Student: The target is the REM-1 domain of a protein kinase C-like protein from Cochliobolus heterostrophus.

Target sequence: KYDTPHLGPRIQLMLTQLEFKLSVEKQYKDGIEKMVRLYQMEGDRKSKQDAEAKRIESNQKIQLLKHSLKRYEDLHVD

Starting antibody Fv: VH: QVELVQSGAEVKKPGESLKISCKGSGYNFPYYPIGWVRQAPGKGLEWMGIILPGASLIRYSPSFQGQVTISADKSISTAYLQWSSLKASDTAMYYCATDLQSSDGLRYWGQGTLVTVSS VL: DIALTQPASVSGSPGQSITISCTGTSSNIGGNDEVSWYQQHPGKAPKLMIYDVSKRPSGVSNRFSGSKSGNTASLTISGLQAEDEADYYCSSYDDSHSAYVFGGGTKLTVL

Tutor: All structures here are computed and each mutation's effect is inferred from those predictions, so nothing is measured.

Student: Numbering sequentially along each chain, with H: for heavy, L: for light and no prefix for the target, where does H:D99→N with H:R107→E stand relative to the start?

Tutor: Level with it in predicted binding. Neither original CDR-H3 residue holds a steady target contact. H:N99 only grazes K34 and H:E107 stays clear, which may explain why the charge changes matter little. The start remains the parent, the design to beat.

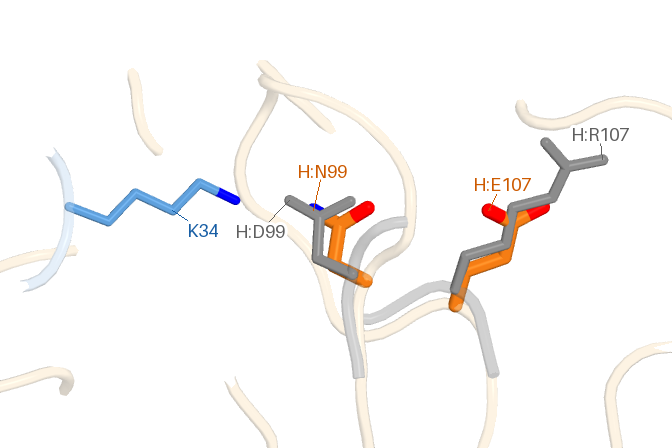
H:D99→N and H:R107→E with K34, showing old side chains in gray, new ones in orange and the target's residues in blue. In every panel, a dashed line is a polar contact in that particular model; the text goes by what most predictions agree on, which may be fewer bonds.

Student: I'm thinking about L:N32→D with L:E34→Y. Worth it?

Tutor: Not for binding; no change is expected. In CDR-L1, L:E34 gives up its salt bridge to R37, but the tyrosine hydrogen-bonds to that arginine and lies against it, plausibly a fair exchange. L:D32 loses the asparagine's faint contact with R37.

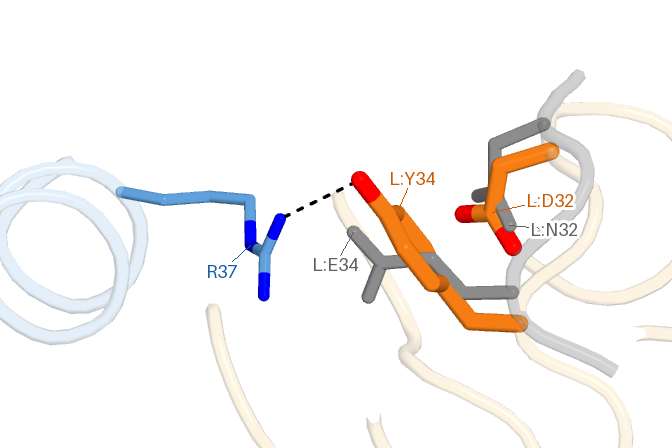
L:N32→D and L:E34→Y, shown with R37.

Student: Does H:Y32→L with H:L52→F improve complementarity at the interface?

Tutor: No, predicted binding worsens greatly. In the parent, H:Y32 hydrogen-bonds to Q27, while H:L52 in CDR-H2 nestles against Y28, G31, I32 and M35 along a helix. The variant cannot be placed reliably, so its contacts are unknown and neither mutation can be blamed alone.

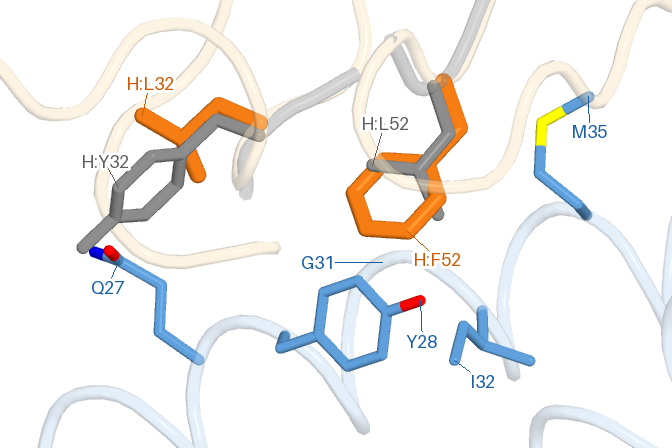
H:Y32→L and H:L52→F, shown with Q27, Y28, G31, I32 and M35.

Student: Summarise the binding consequence of H:Y31→E with H:L57→I.

Tutor: Much reduced predicted binding, with no dependable pose. The parent's H:Y31 covers V24 and Y28, and H:L57 meets M35, Y39 and A51. A charge on that largely nonpolar surface could be costly, as could isoleucine's different branching, but the pair leaves this unresolved.

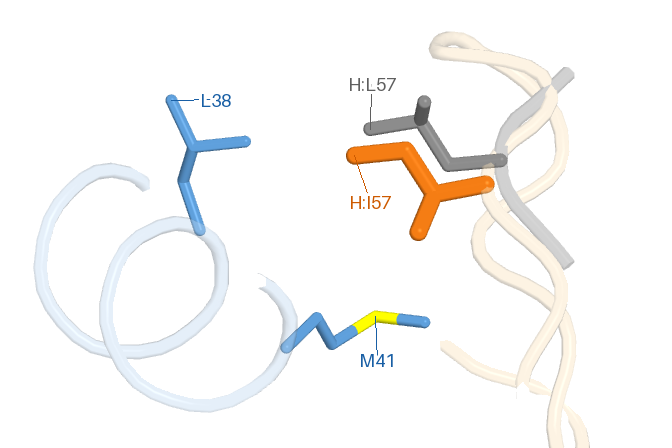
H:L57→I with L38 and M41, the old binder overlaid on the new pose.

Student: Evaluate the effect of H:I58→M with H:D104→Q on affinity.

Tutor: No discernible effect is predicted. H:58 hydrogen-bonds to Y39 through its backbone, which methionine preserves. In CDR-H3, H:D104 only brushes K34, so there seems little to lose when glutamine drops that contact.

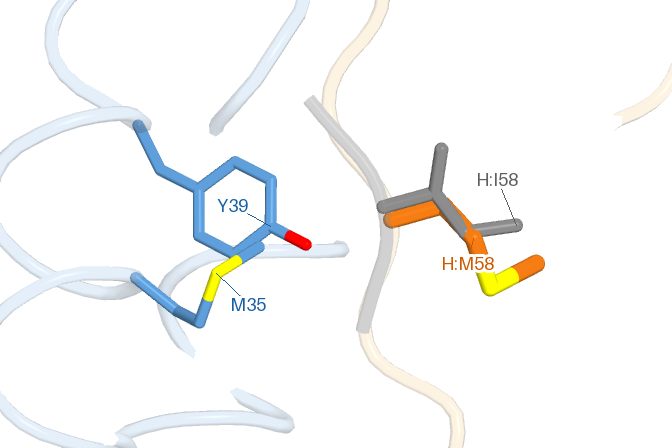
H:I58→M, shown with M35 and Y39.

Student: Where does L:E34→S stand relative to the parent?

Tutor: Level, as modelled. The short, neutral serine loses the salt bridge to R37, suggesting that this bridge is dispensable. Elsewhere, H:R59 switches its salt bridge from D44 to E42.

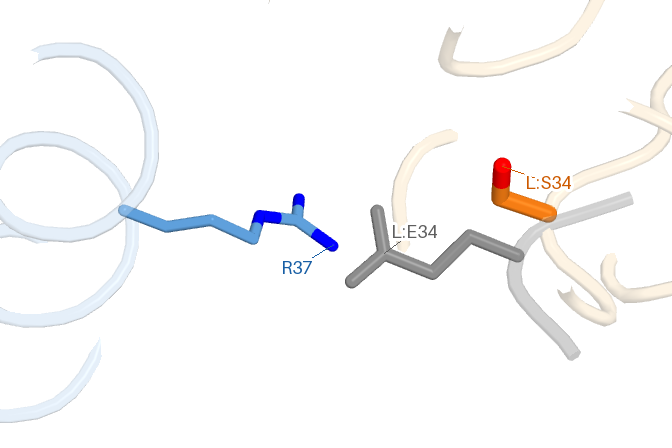
L:E34→S, shown with R37.

Student: Is H:I58→F worth making?

Tutor: Not for binding, which is expected to stay the same. Phenylalanine keeps the backbone hydrogen bond to Y39, as methionine does, so the side chain's shape appears secondary here.

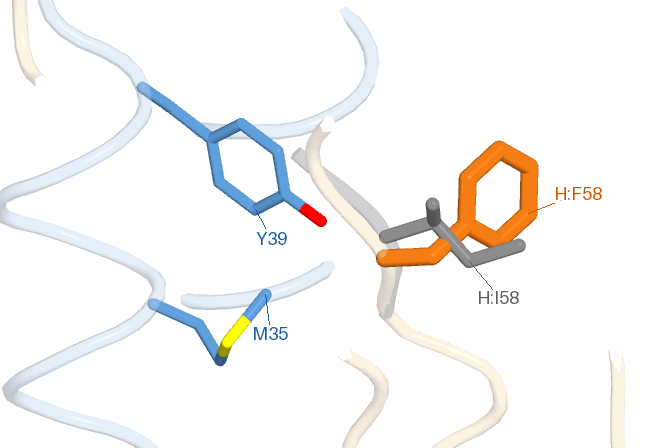
H:I58→F, shown with M35 and Y39.

Student: Does L:Y93→F improve the fit to the target?

Tutor: Yes, predicted binding improves slightly. Removing the hydroxyl from this CDR-L3 residue costs a hydrogen bond to the backbone of R37, but the ring still rests against R37 and L38, apparently its more useful role. H:S103 also gains a backbone hydrogen bond to K34, though the cause of so small a gain is uncertain. This variant becomes the parent.

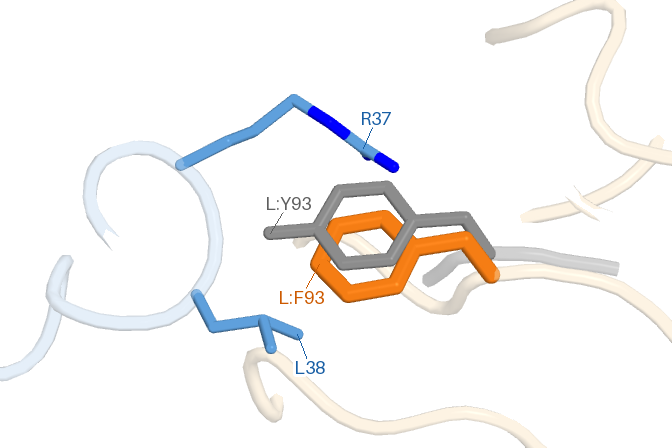
L:Y93→F, shown with R37 and L38.

Student: Summarise what H:L106→K does to binding.

Tutor: Binding is unaltered in the prediction. Neither leucine nor lysine at this CDR-H3 position steadily engages the target, and the contacts that shift elsewhere bring no net benefit.

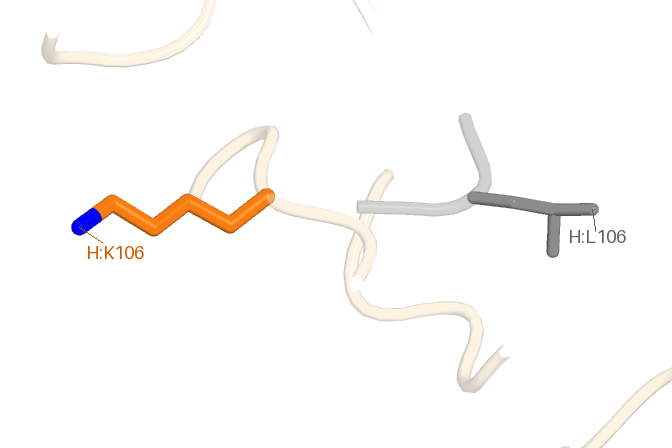
H:L106→K, the old binder overlaid on the new pose, with no target residue near enough to draw.

Student: Evaluate the effect of H:G54→F on affinity.

Tutor: Predicted affinity increases. Glycine at this CDR-H2 position makes a backbone hydrogen bond to Y28. Phenylalanine lies against Y28 instead, and the neighbouring H:A55 also loses its backbone bond to that tyrosine. Contact between the aromatic side chains plausibly outweighs those losses. The mutation is carried forward.

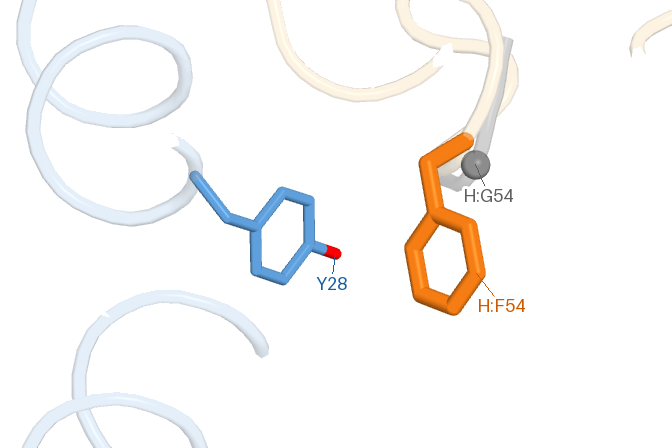
H:G54→F, shown with Y28.

Student: Where does H:P33→L with L:A99→V stand against that parent?

Tutor: Ahead in predicted binding. In CDR-H1, proline touches only G31, whereas the longer leucine also reaches K34 and M35. Framework residue H:W47 gains contact with L38 too. L:99 has no steady contact as alanine or valine, so fuller coverage of the helix is a plausible explanation, although the mutations' effects are not separated. Both enter the parent.

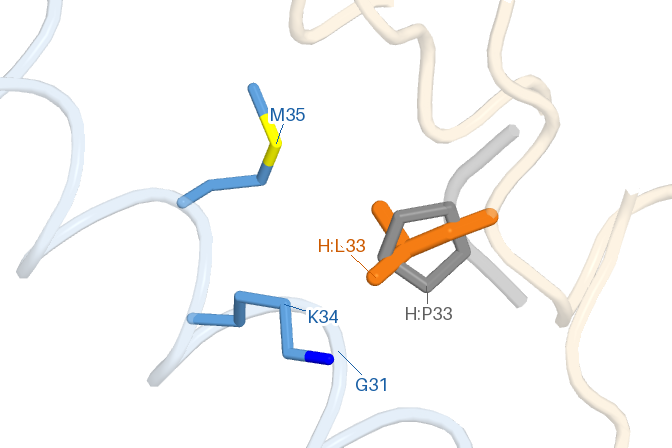
H:P33→L, shown with G31, K34 and M35.

Student: I'm thinking about the reversion L:F93→Y. Worth it?

Tutor: Not for binding; no change is expected. The ring stays against R37 and L38, and the hydrogen bond to the R37 backbone returns, while L:D95 loses its salt bridge to R37. Either ring seems adequate in this background, and the parent keeps phenylalanine.

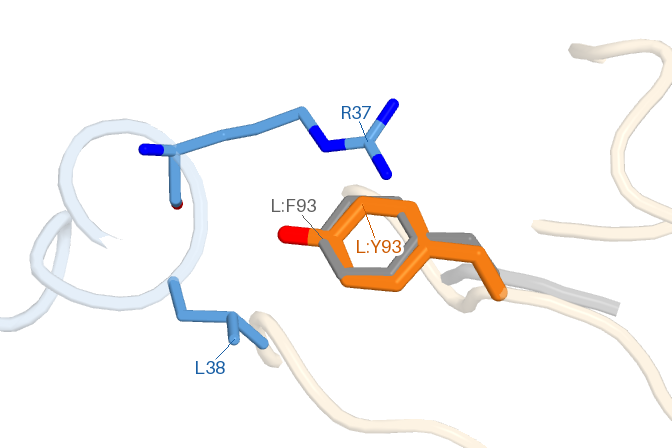
L:F93→Y, shown with R37 and L38.

Student: Does H:F54→V improve complementarity?

Tutor: No, modelled binding worsens. Valine still touches Y28, but H:A55 loses contact with Y28 and H:L33 with G31. A short side chain branched near the backbone may unsettle its neighbours without supplying a ring's broad surface.

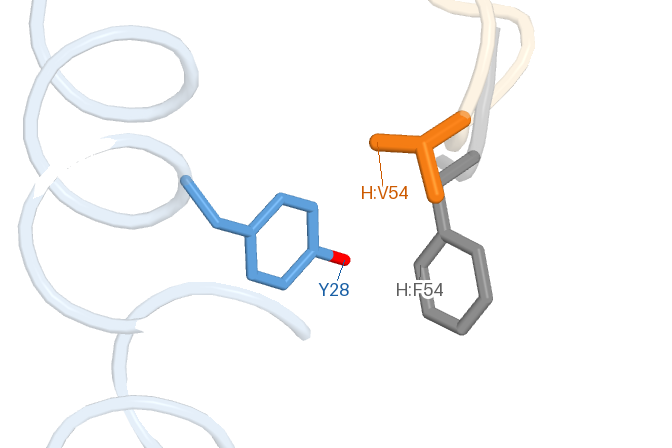
H:F54→V, shown with Y28.

Student: Summarise the binding consequence of L:E34→Y with L:D95→G.

Tutor: Unaltered binding is predicted. Both acidic residues surrender their salt bridges to R37. The tyrosine instead leans on R37 and hydrogen-bonds to it, while the glycine in CDR-L3 merely skims Q40. H:D104 picks up a salt bridge to R37, which may compensate.

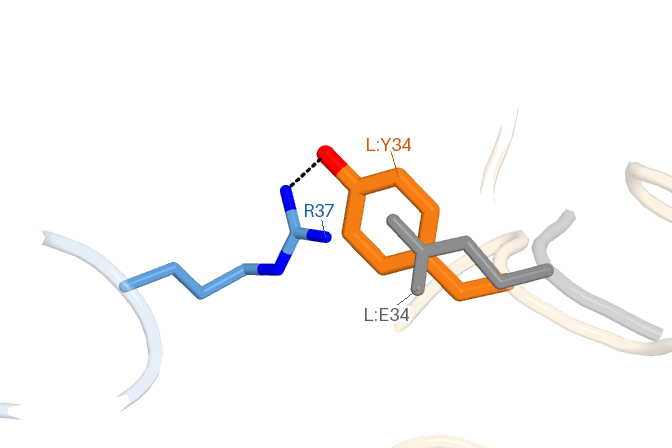
L:E34→Y, shown with R37.

Student: Evaluate the effect of H:Y32→F with L:D95→G on affinity.

Tutor: There is no discernible effect on computed affinity. Phenylalanine keeps the tyrosine's contact with Q27 and adds V24, so the hydroxyl looks unnecessary. Glycine again loses the salt bridge to R37, while L:Y100 gains a hydrogen bond to that arginine.

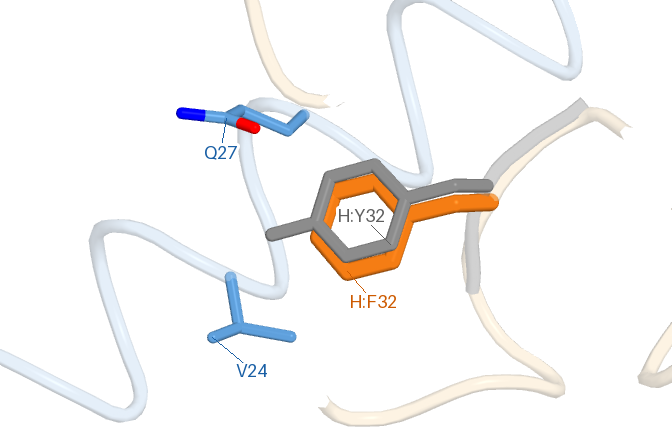
H:Y32→F, shown with V24 and Q27.

Student: Where does H:L52→W stand relative to the parent?

Tutor: Far behind in predicted binding. Tryptophan meets Y28, G31, I32 and M35 just as leucine does, but H:Y31 loses Y28, H:L33 loses G31 and H:I50 loses M35. The shallow hollow expected over G31 probably accommodates leucine, while a bulky ring pushes the neighbours away. That would also fit the earlier variant containing H:L52→F.

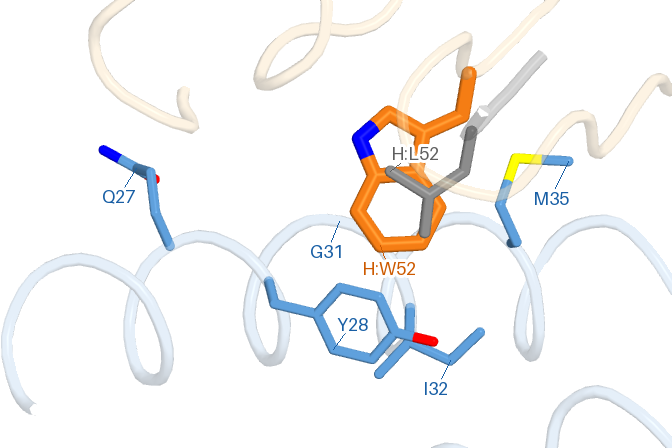
H:L52→W, shown with Q27, Y28, G31, I32 and M35.

Student: Is the reversion H:F54→G worth making?

Tutor: Not for binding, which is predicted to stay about the same. The ring's contact with Y28 goes, but the backbone hydrogen bonds from H:G54 and H:A55 return. Glycine and phenylalanine may offer alternative ways to hold Y28, with valine providing neither well. The contacts do not explain why phenylalanine's earlier advantage is absent here. The parent keeps H:F54.

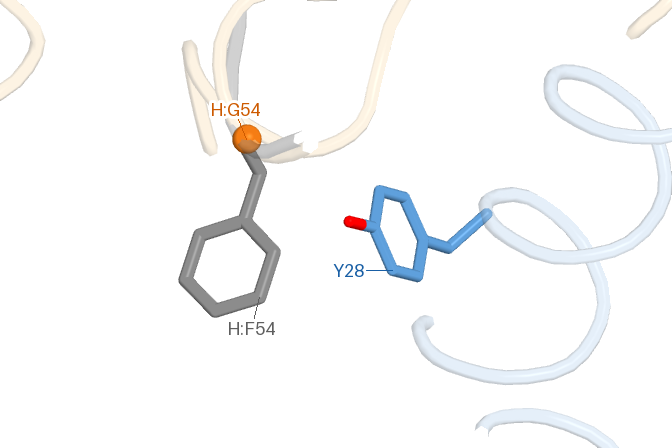
H:F54→G, shown with Y28.

Student: Does L:N32→D alone improve complementarity?

Tutor: No, predicted binding is unchanged. A glancing contact with R37 becomes a salt bridge, while H:W47 loses contact with L38. Charge pairs often repay little more than the cost of shedding water, and R37 already has acidic partners in the parent.

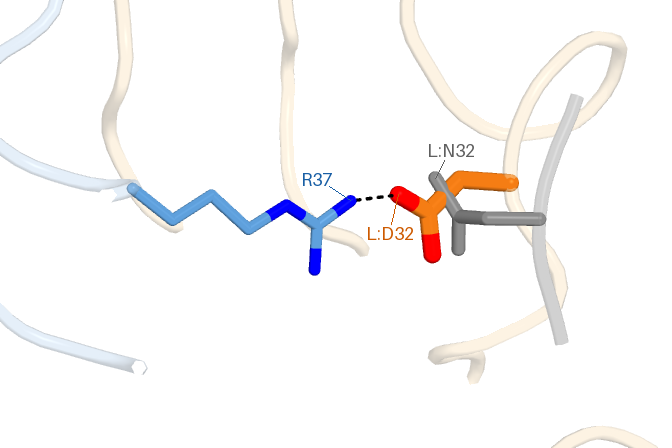
L:N32→D, shown with R37.

Student: Summarise the binding consequence of H:Q101→E with L:F93→Y.

Tutor: Unaltered binding, by prediction. H:101 in CDR-H3 hardly reaches Q27 in either form. L:Y93 restores its hydrogen bond to the R37 backbone, but L:D95 loses its salt bridge, and L:Y100 trades contact with L38 for a hydrogen bond to R37. These exchanges appear to cancel, and the parent stays.

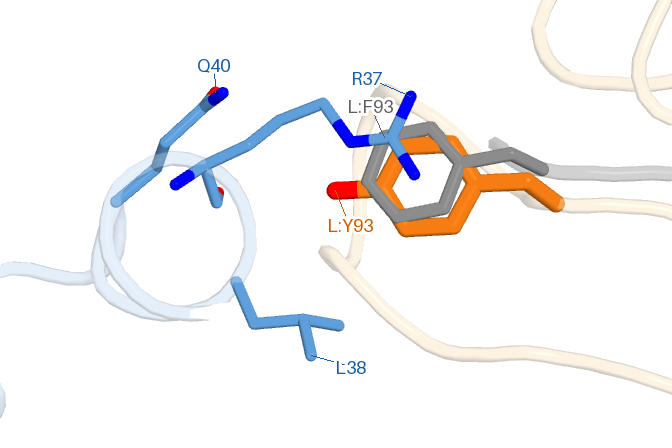
L:F93→Y, shown with R37, L38 and Q40.

Student: Which design is best overall?

Tutor: The one carrying H:P33→L, H:G54→F, L:Y93→F and L:A99→V. It is predicted to bind far better than the start, with a confidently modelled interface.

Final sequence: VH: QVELVQSGAEVKKPGESLKISCKGSGYNFPYYLIGWVRQAPGKGLEWMGIILPFASLIRYSPSFQGQVTISADKSISTAYLQWSSLKASDTAMYYCATDLQSSDGLRYWGQGTLVTVSS VL: DIALTQPASVSGSPGQSITISCTGTSSNIGGNDEVSWYQQHPGKAPKLMIYDVSKRPSGVSNRFSGSKSGNTASLTISGLQAEDEADYYCSSFDDSHSVYVFGGGTKLTVL

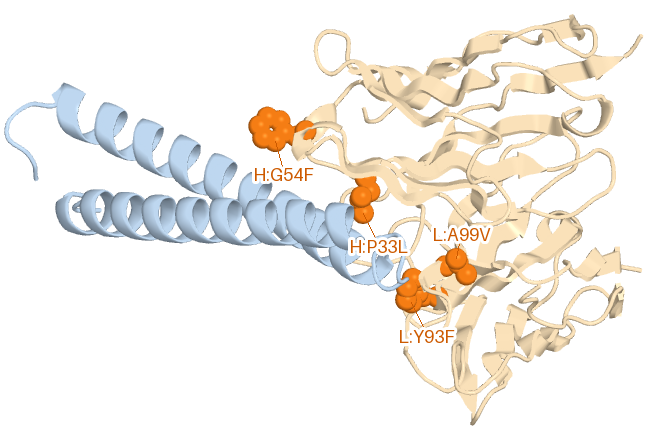
The final complex, with the target pale blue, the binder pale orange and side chains that differ from the start as orange spheres.

Student: What does this target want from a binder?

Tutor: The predictions favor close, mostly nonpolar coverage of the helix from V24 to L38. At its centre they favor leucine at H:52, over G31 and between Y28 and M35. Leucine at H:33 extends that coverage, although its gain comes paired with L:V99. Phenylalanine at H:54 suits Y28, with glycine about as good in the final background.

Around that core, the favored design keeps H:Y31 against V24 and Y28, H:L57 against M35, A51 and K54, and H:R59 against L38 and Y39 with a salt bridge to D44. Either phenylalanine or tyrosine serves at H:32 beside Q27, and at L:93 beside R37 and L38. H:58 holds Y39 through its backbone and accepts several hydrophobic side chains.

The predictions disfavor tryptophan at H:52 and valine at H:54, as well as the pairs H:Y32→L with H:L52→F and H:Y31→E with H:L57→I. Adding or removing salt bridges around R37 changes little, so they favor attention to side-chain size and shape along the helix over extra charge pairs.